Researcher: The target is a putative response regulator from Methanocella paludicola.

Target sequence: MGRGIAIVDDDKDLVDMYGKILKKRGLTVCFVAHDGHEAINKFAECNPKPSVVIMDNRLPSMHGVEATRKILKIEPKTRVIFLSADIKVENDALDAGAFIFLKKPASIYDIIKAIKSAC

Starting minibinder sequence: DRLLRRLRRNASEVRPFARALKREMAREIESPDPESVRYAKVYFENFVFALEENGIDVAPFRERFERLFRRDPERARRKFQLALARLADLDD

Predicted structure:
């Protein structure tokens, strides 16, 4: 059925910007979430599961590493594109199962390329 | 000034993109950093990309700042941050 992308970031304007860009490129945004607990709840209820999650590390209630780990326990086939300004988080993100780590600032071109690689 | 006025015609789309990137830059460029110009250029490229993808004509804005980034990168960073701050406050 439909394949989709979820966007998890506490900045609502940034999420809106990414969502508009992805929709213009014919990609479906299944849901957006602005904190880790919201992301896990929406992911659990979403059917079909998103094939890709764009996950920011800095989230209000839960860091992105923990959210990534929990999401992948629900659906191991989902590919998480992990974004962080802190390179020291890279190993933790990959150990949690992230498909790819992008250090901020990440160009929109690199994010789109990562999405295409994950599909 | 005149450049920013041209973008004002699209305030409802420009304002949130400018707010997002203003906040992203503030988080990433808080202290003197040899990479701060390179980081600012990535955010500039993301800004113009986002506007272009949404059908907004940014060619004069892009050309001016691309030239400035080549000639005086630190001034380009400062002026781009100022431009984002002004665009983030546009009224609809």
């Amino acid at each position: 059925m439909g394949r989709g992308i979820a966007i998890v970031d506490d900045d609502k304007d940034l999420v809106d910007m990414y969502g508009k860009i992805l929709k213009k490129r014919g990609l479906t945004v299944c849901f957006v979430a602005h904190d880790g607990h919201e992301a896990i709840n929406k992911f659990a209820e979403c059917n079909p599961k998103p094939s890709v999650v764009i996950m920011d590390n800095r989230l209000p209630s839960m860091h992105g590493v923990e959210a990534t780990r929990k999401i992948l326990k629900i659906e191991p086939k989902t590919r998480v594109i992990f974004l962080s300004a802190d390179i020291k988080v890279e190993n933790d993100a990959l150990d949690a199962g992230a498909f790819i780590f992008l250090k901020k600032p990440a160009s929109i071109y690199d994010i789109i390329k990562a999405i295409k690689s994950a599909c | 000034d005149r450049l920013l006025r041209r973008l004002r015609r699209n305030a409802s789309e420009v304002r949130p993109f400018a707010r997002a990137l203003k906040r992203e830059m503030a988080r990433e460029i808080e202290s003197p950093d040899p990479e701060s110009v390179r980081y600012a250029k990535v955010y500039f490229e993301n800004f113009v990309f986002a506007l272009e993808e949404n059908g907004i004509d940014v060619a004069p804005f892009r050309e001016r700042f691309e030239r400035l980034f080549r000639r005086d990168p630190e001034r380009a960073r400062r002026k781009f941050q100022l431009a984002l701050a002004r665009l983030a406050d546009l009224d609809d």

Modeller: Every structure and outcome here comes from computer prediction, with nothing measured in an assay.

Researcher: The first mutant is E24L. The binder's E24, in helix 1, lies against target L14 and forms a salt bridge with K104, close to the like-charged D11. In the model, does the swap tighten or loosen the complex?

Modeller: It loosens the modelled complex greatly, so the starting design remains our reference. Leucine still touches target L14, but the K104 bridge goes, as does binder R19's bridge to target D13. A purely hydrophobic side chain probably suits this charged patch poorly.

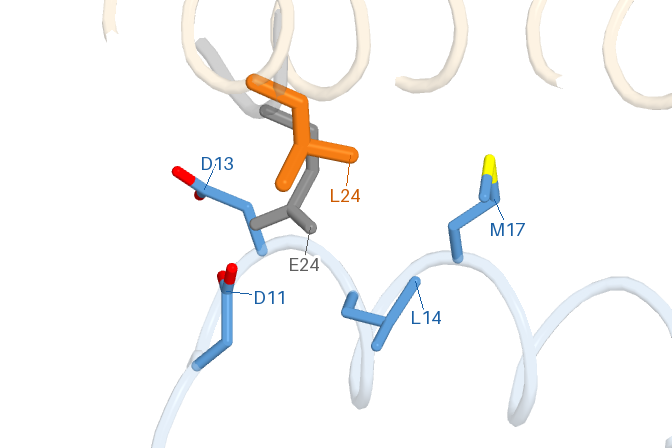
E24L near target D11, D13, L14 and M17, with the old binder laid onto the new pose (old side chain gray, new orange, target residues blue). Throughout, dashed lines are the polar contacts of just the one model drawn; the text counts only contacts that most of the models share.

Researcher: The binder's A50, in helix 2, rests against target M17. Is A50I predicted to be harmful or helpful?

Modeller: Harmful. Isoleucine reaches target I21 as well as M17, but binder F17 loses touch with target K20. The branched side chain may nudge its neighbours out of place.

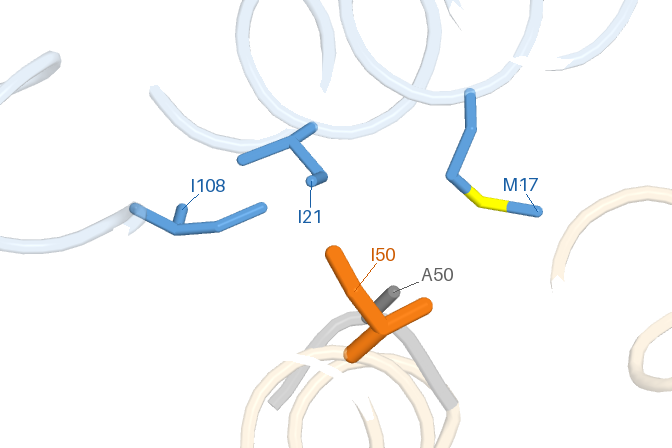
A50I beside target M17, I21 and I108.

Researcher: Is the E13M and E24K mutant a stronger binder? The binder's E13 has no lasting target contact, while its E24 bridges to target K104.

Modeller: No, it is predicted to bind about as well, and neither swap is kept. Binder M13 meets target K20. Binder K24 still touches target L14 and pairs with D9, while binder E28 takes over the K104 bridge. With both charges nearby, this patch may accept either sign, though M13 could be masking a cost.

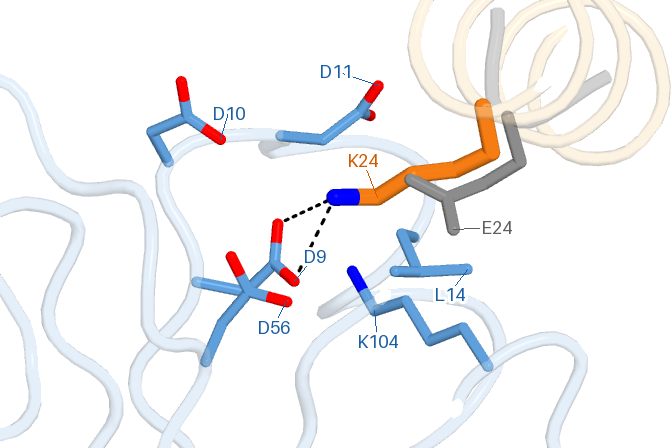
E24K among target D9, D10, D11, L14, D56 and K104.

Researcher: The binder's F49, in helix 2, nestles against target I21, I108, Y109 and I112. How does F49N compare with the reference in affinity?

Modeller: Its predicted affinity falls far short. Asparagine keeps no consistent contact with the target. It is presumably too small and polar to cover the hydrophobic surface that the ring fills.

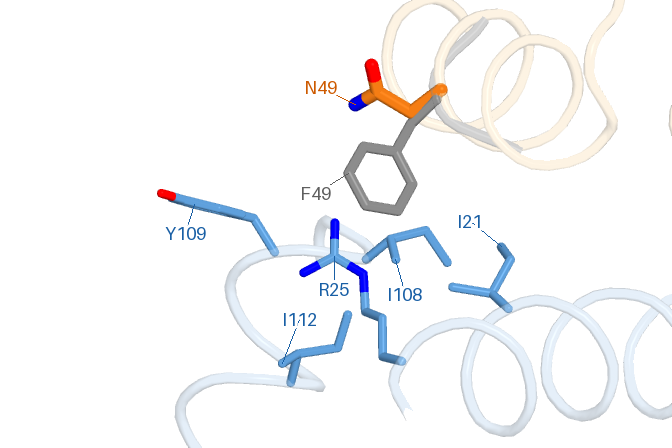
F49N facing target I21, R25, I108, Y109 and I112.

Researcher: What are F17L and V42L together likely to do to binding? The binder's F17 lies along target M17 and K20, and its V42 against target P105 and S107.

Modeller: They are predicted to diminish it. Binder L42 adds target A106, but L17 no longer reaches target K20, and binder L21 loses target M17. Thinner packing along helix 1 may be responsible, although this mutant cannot separate the swaps.

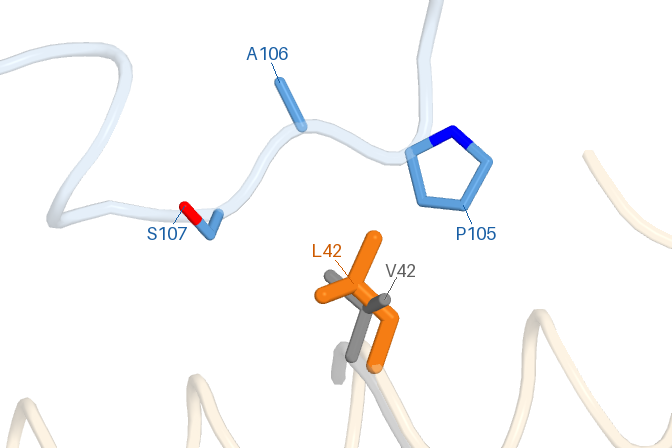
V42L beside target P105, A106 and S107.

Researcher: Now F17I, at that same ring, with N46Y. The binder's N46 hydrogen-bonds to the backbone of target A106 and I108 and touches S107. Does the pair tighten or loosen the complex?

Modeller: The modelled complex is much looser. Tyrosine keeps those hydrogen bonds and adds target M17 and Y18. However, binder I17 misses target K20, binder F49 loses target I112, and binder E53 loses its bridge to target R25. Tyrosine's bulk may displace helix 2, but either swap could be costly.

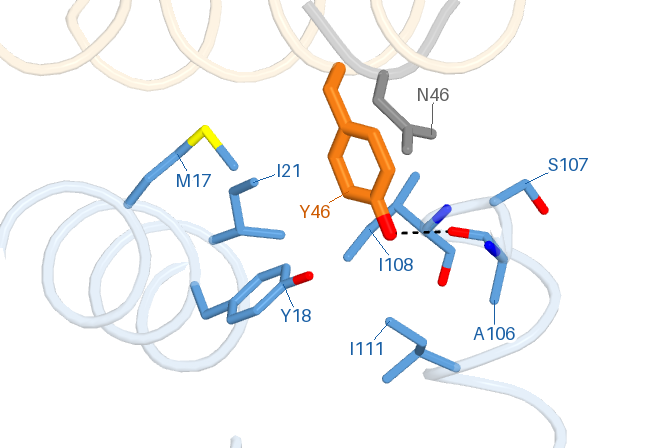
N46Y among target M17, Y18, I21, A106, S107, I108 and I111.

Researcher: Is E24Q harmful or helpful? It removes the charge the binder uses to pair with target K104.

Modeller: Neither; it is roughly neutral in the prediction, and the reference keeps E24. Glutamine still touches target L14 and hydrogen-bonds to D11 and K104. Taken with the leucine and lysine mutants, this suggests that polarity matters more here than a negative charge.

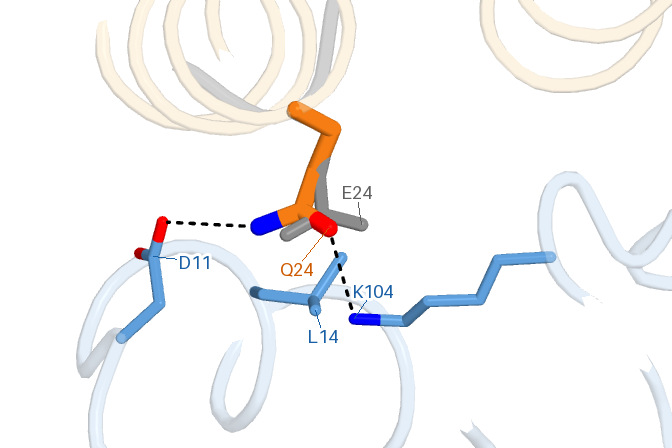
E24Q with target D11, L14 and K104.

Researcher: The binder's P16, in helix 1, touches target D13. Is the P16E mutant a stronger binder?

Modeller: Yes, it is predicted to be stronger, and it becomes the reference. Glutamate keeps the contact with target D13, touches D16, forms a salt bridge with K20 and hydrogen-bonds to the M17 backbone. These polar links, which proline's side chain cannot make, seem to outweigh the like charge on D16.

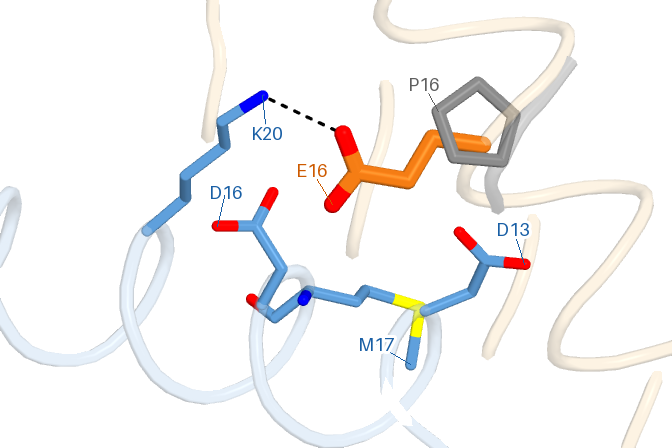
P16E beside target D13, D16, M17 and K20.

Researcher: How does A20R with N46K compare with this reference? The binder's A20 sits against target D13 and L14, and its N46 holds the backbone of target A106 and I108.

Modeller: It falls far short in predicted affinity. The model cannot place the binder reliably, so there are no new contacts to interpret. Long, charged side chains may fit these sites badly, but their separate effects are unknown.

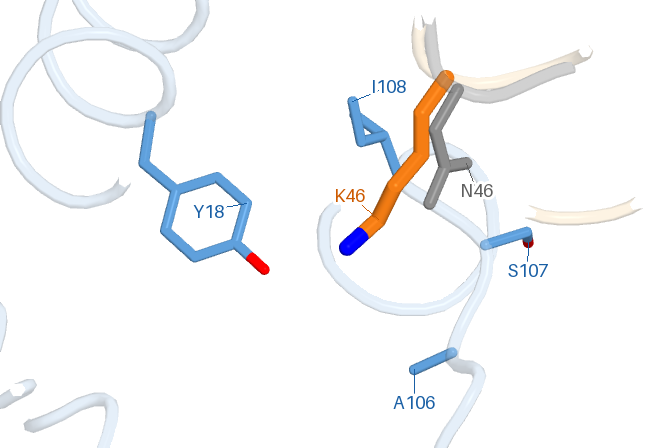
N46K near target Y18, A106, S107 and I108, with the mutant laid onto the earlier design's pose.

Researcher: What is A20I alone likely to do, at that contact with target D13 and L14?

Modeller: It is expected to diminish binding sharply. Isoleucine adds target M17, but binder E16 loses its packing against target D13 and D16 and its hydrogen bond to M17. Alanine probably lets the helices sit closer than a bulky residue can.

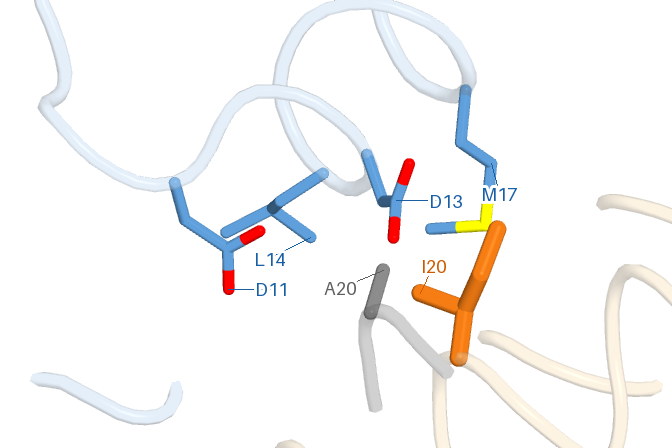
A20I against target D11, D13, L14 and M17.

Researcher: In the reference, binder R27 forms a salt bridge with target D10, and binder Y43 lies against target P105. Do R27K and Y43H together tighten or loosen the complex?

Modeller: They loosen it considerably in the model. Histidine still meets target P105, but lysine only grazes D10. Binder R19 also loses its bridge to target D13, and binder E16 its backbone hydrogen bond. Arginine's longer reach may matter, though the histidine could share the blame.

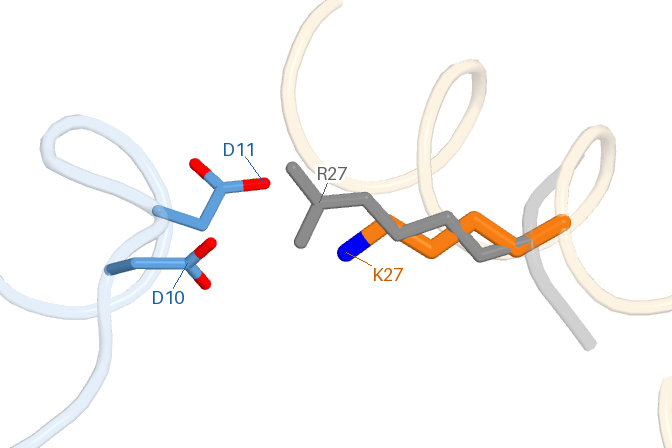
R27K near target D10 and D11.

Researcher: E24D shortens the binder side chain that touches target L14 and bridges to K104. Harmful or helpful?

Modeller: Harmful, by prediction. Aspartate loses both contacts yet stays near the like-charged target D11, and binder E16 loses part of its hold. Since glutamine is tolerated, this position seems to need length as well as polarity.

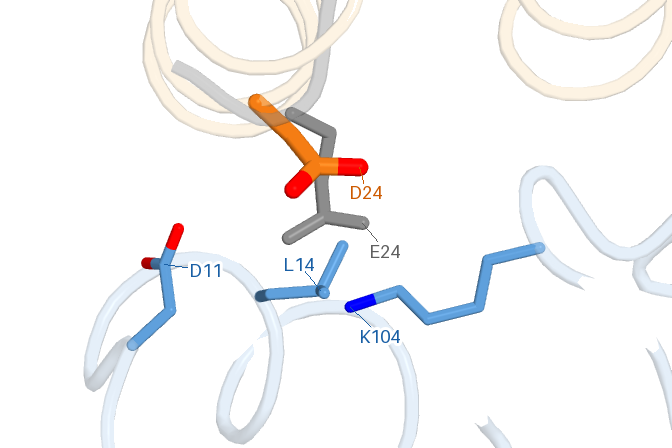
E24D with target D11, L14 and K104.

Researcher: Is F17L on its own a stronger binder? The binder's ring there spans target M17 and K20.

Modeller: No, it is predicted to be much weaker. Leucine retains only target M17, and binder E16 loses its hydrogen bond to that residue's backbone. Both leucine and isoleucine miss target K20, so the ring's broad surface probably helps seat helix 1.

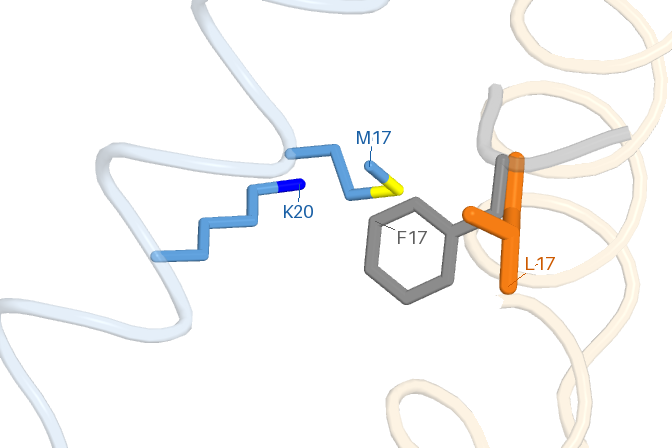
F17L beside target M17 and K20.

Researcher: The binder's L21 touches target M17, and its E53 touches target I21 and bridges to R25. How does L21F with E53D compare with the reference?

Modeller: It outperforms the reference in predicted affinity and takes its place, carrying P16E along. Binder F21 still meets target M17, and binder D53 keeps the R25 bridge while giving up target I21. The contacts don't explain the gain, and neither swap can be credited alone.

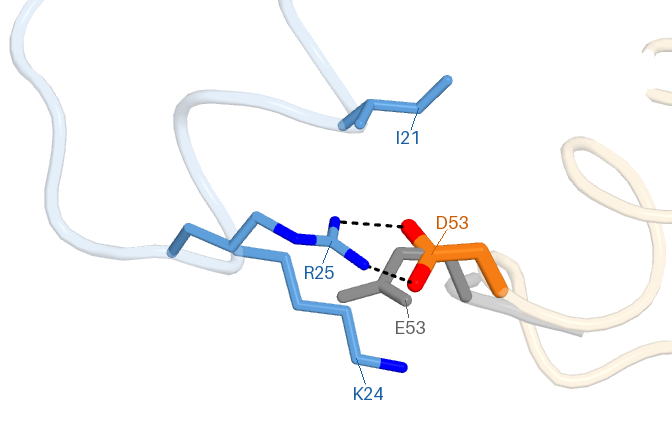
E53D near target I21, K24 and R25.

Researcher: What is A20I combined with E24L likely to do? Both original binder residues touch target L14, with A20 also against D13 and E24 bridging to K104.

Modeller: The prediction is diminished binding, with the binder shifted on the target. Binder I20 now meets target D16, M17 and K20, while binder L24 meets target D13, L14 and M17. The new packing apparently fails to repay the lost K104 bridge and binder E16's lost contacts with target D13 and D16.

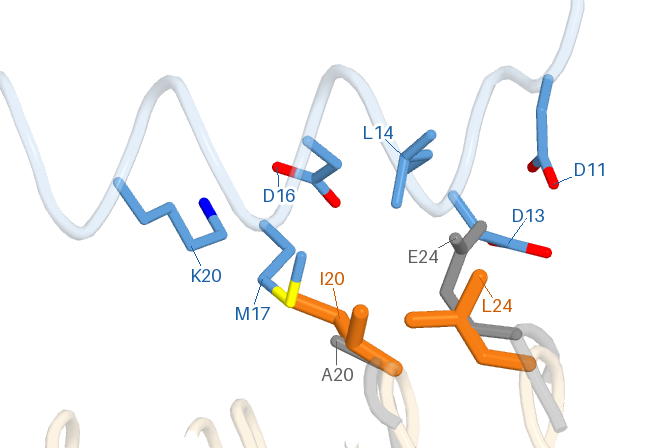
A20I and E24L among target D11, D13, L14, D16, M17 and K20, with the old binder laid onto the new pose.

Researcher: Take F17L with A20I, replacing the binder's ring against target M17 and K20 and its alanine against target D13 and L14. Tighter or looser?

Modeller: Looser, in the model. Binder L17 misses target K20, binder I20 adds target M17, and binder E16 again loses packing and its backbone hydrogen bond. Binder D53 gains a bridge to target K24, but shrinking one side chain does not appear to make up for enlarging its neighbour.

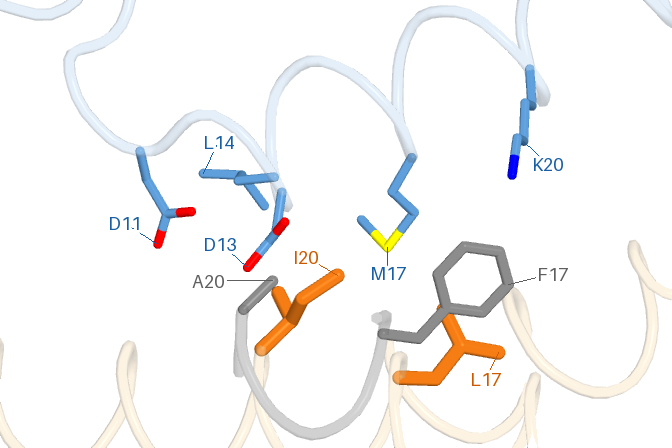
A20I and F17L near target D11, D13, L14, M17 and K20.

Researcher: Is A20I with A50G harmful or helpful? The binder's A20 contacts target D13 and L14, and its A50 contacts target M17.

Modeller: It is predicted to be very harmful, and no trustworthy binding position emerges. Isoleucine may crowd helix 1 while glycine removes a contact and makes helix 2 floppier, but there are no contacts to confirm that.

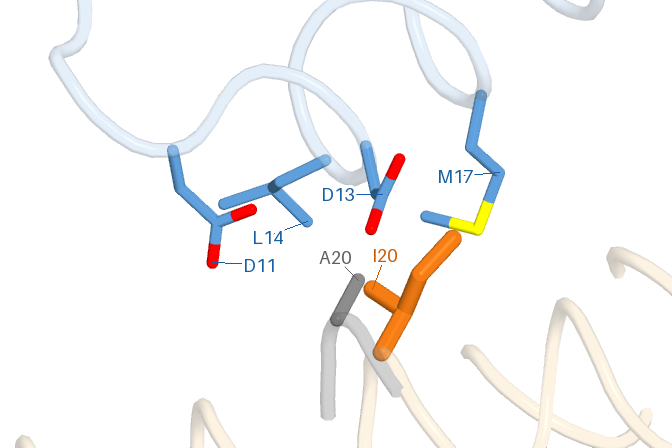
A20I near target D11, D13, L14 and M17.

Researcher: The binder's P32, in a loop, and R86, in helix 4, make no persistent contact with the target. Is P32L with R86V a stronger binder?

Modeller: No, it is predicted to be far weaker, and its placement on the target is uncertain. Direct contacts offer no explanation. One or both residues may support the binder's own fold.

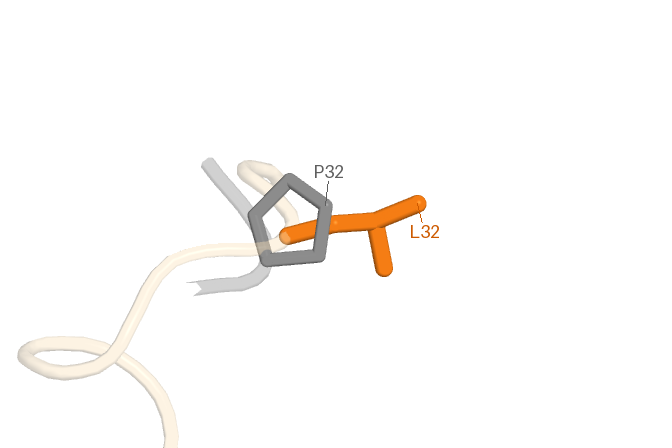
P32L, with no target residue close enough to be drawn.

Researcher: Which design comes out best overall?

Modeller: The one carrying P16E, L21F and E53D. It is predicted to bind better than the start, and its modelled interface is confident.

Final sequence: DRLLRRLRRNASEVREFARAFKREMAREIESPDPESVRYAKVYFENFVFALEDNGIDVAPFRERFERLFRRDPERARRKFQLALARLADLDD

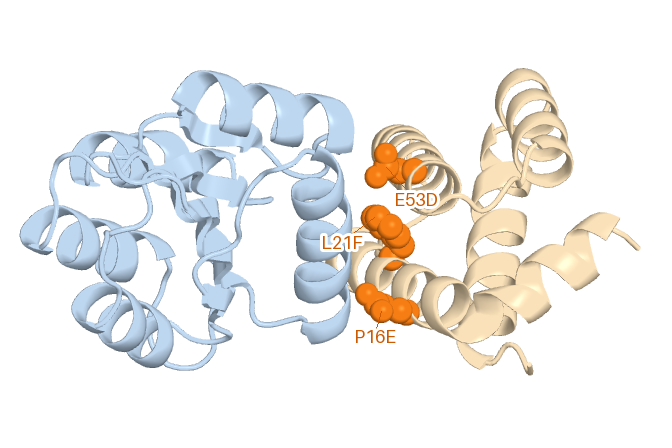
The whole final complex, with the target pale blue, the binder pale orange and the side chains that differ from the start as orange spheres.

Researcher: What does this target want from a binder?

Modeller: The predictions favor hydrophobic packing bordered by polar links. Binder F17 covers target M17 and K20, and binder F49 covers target I21, I108 and I112; both positions seem to need a large ring. Alanine is favored at binder positions 20 and 50, where room appears limited.

Around these, the predictions favor glutamate at binder position 16, reaching target K20, and a long polar residue at 24, between target D11 and K104. The best design also keeps binder R19, R23 and R27 facing target D10, D11 and D13, binder Y39, V42 and Y43 around target P105, and binder N46 on the backbone of target A106 and I108, though none of these is tested alone. Binder F21, against target M17, and D53, against target R25, are favored as a pair.

The predictions argue against bulk at binder positions 20 and 50, losing the rings at 17 and 49, and a short or purely hydrophobic residue at 24. They also caution against assuming that residues away from the interface are free to change, or that a side chain touching more of the target will improve the whole fit.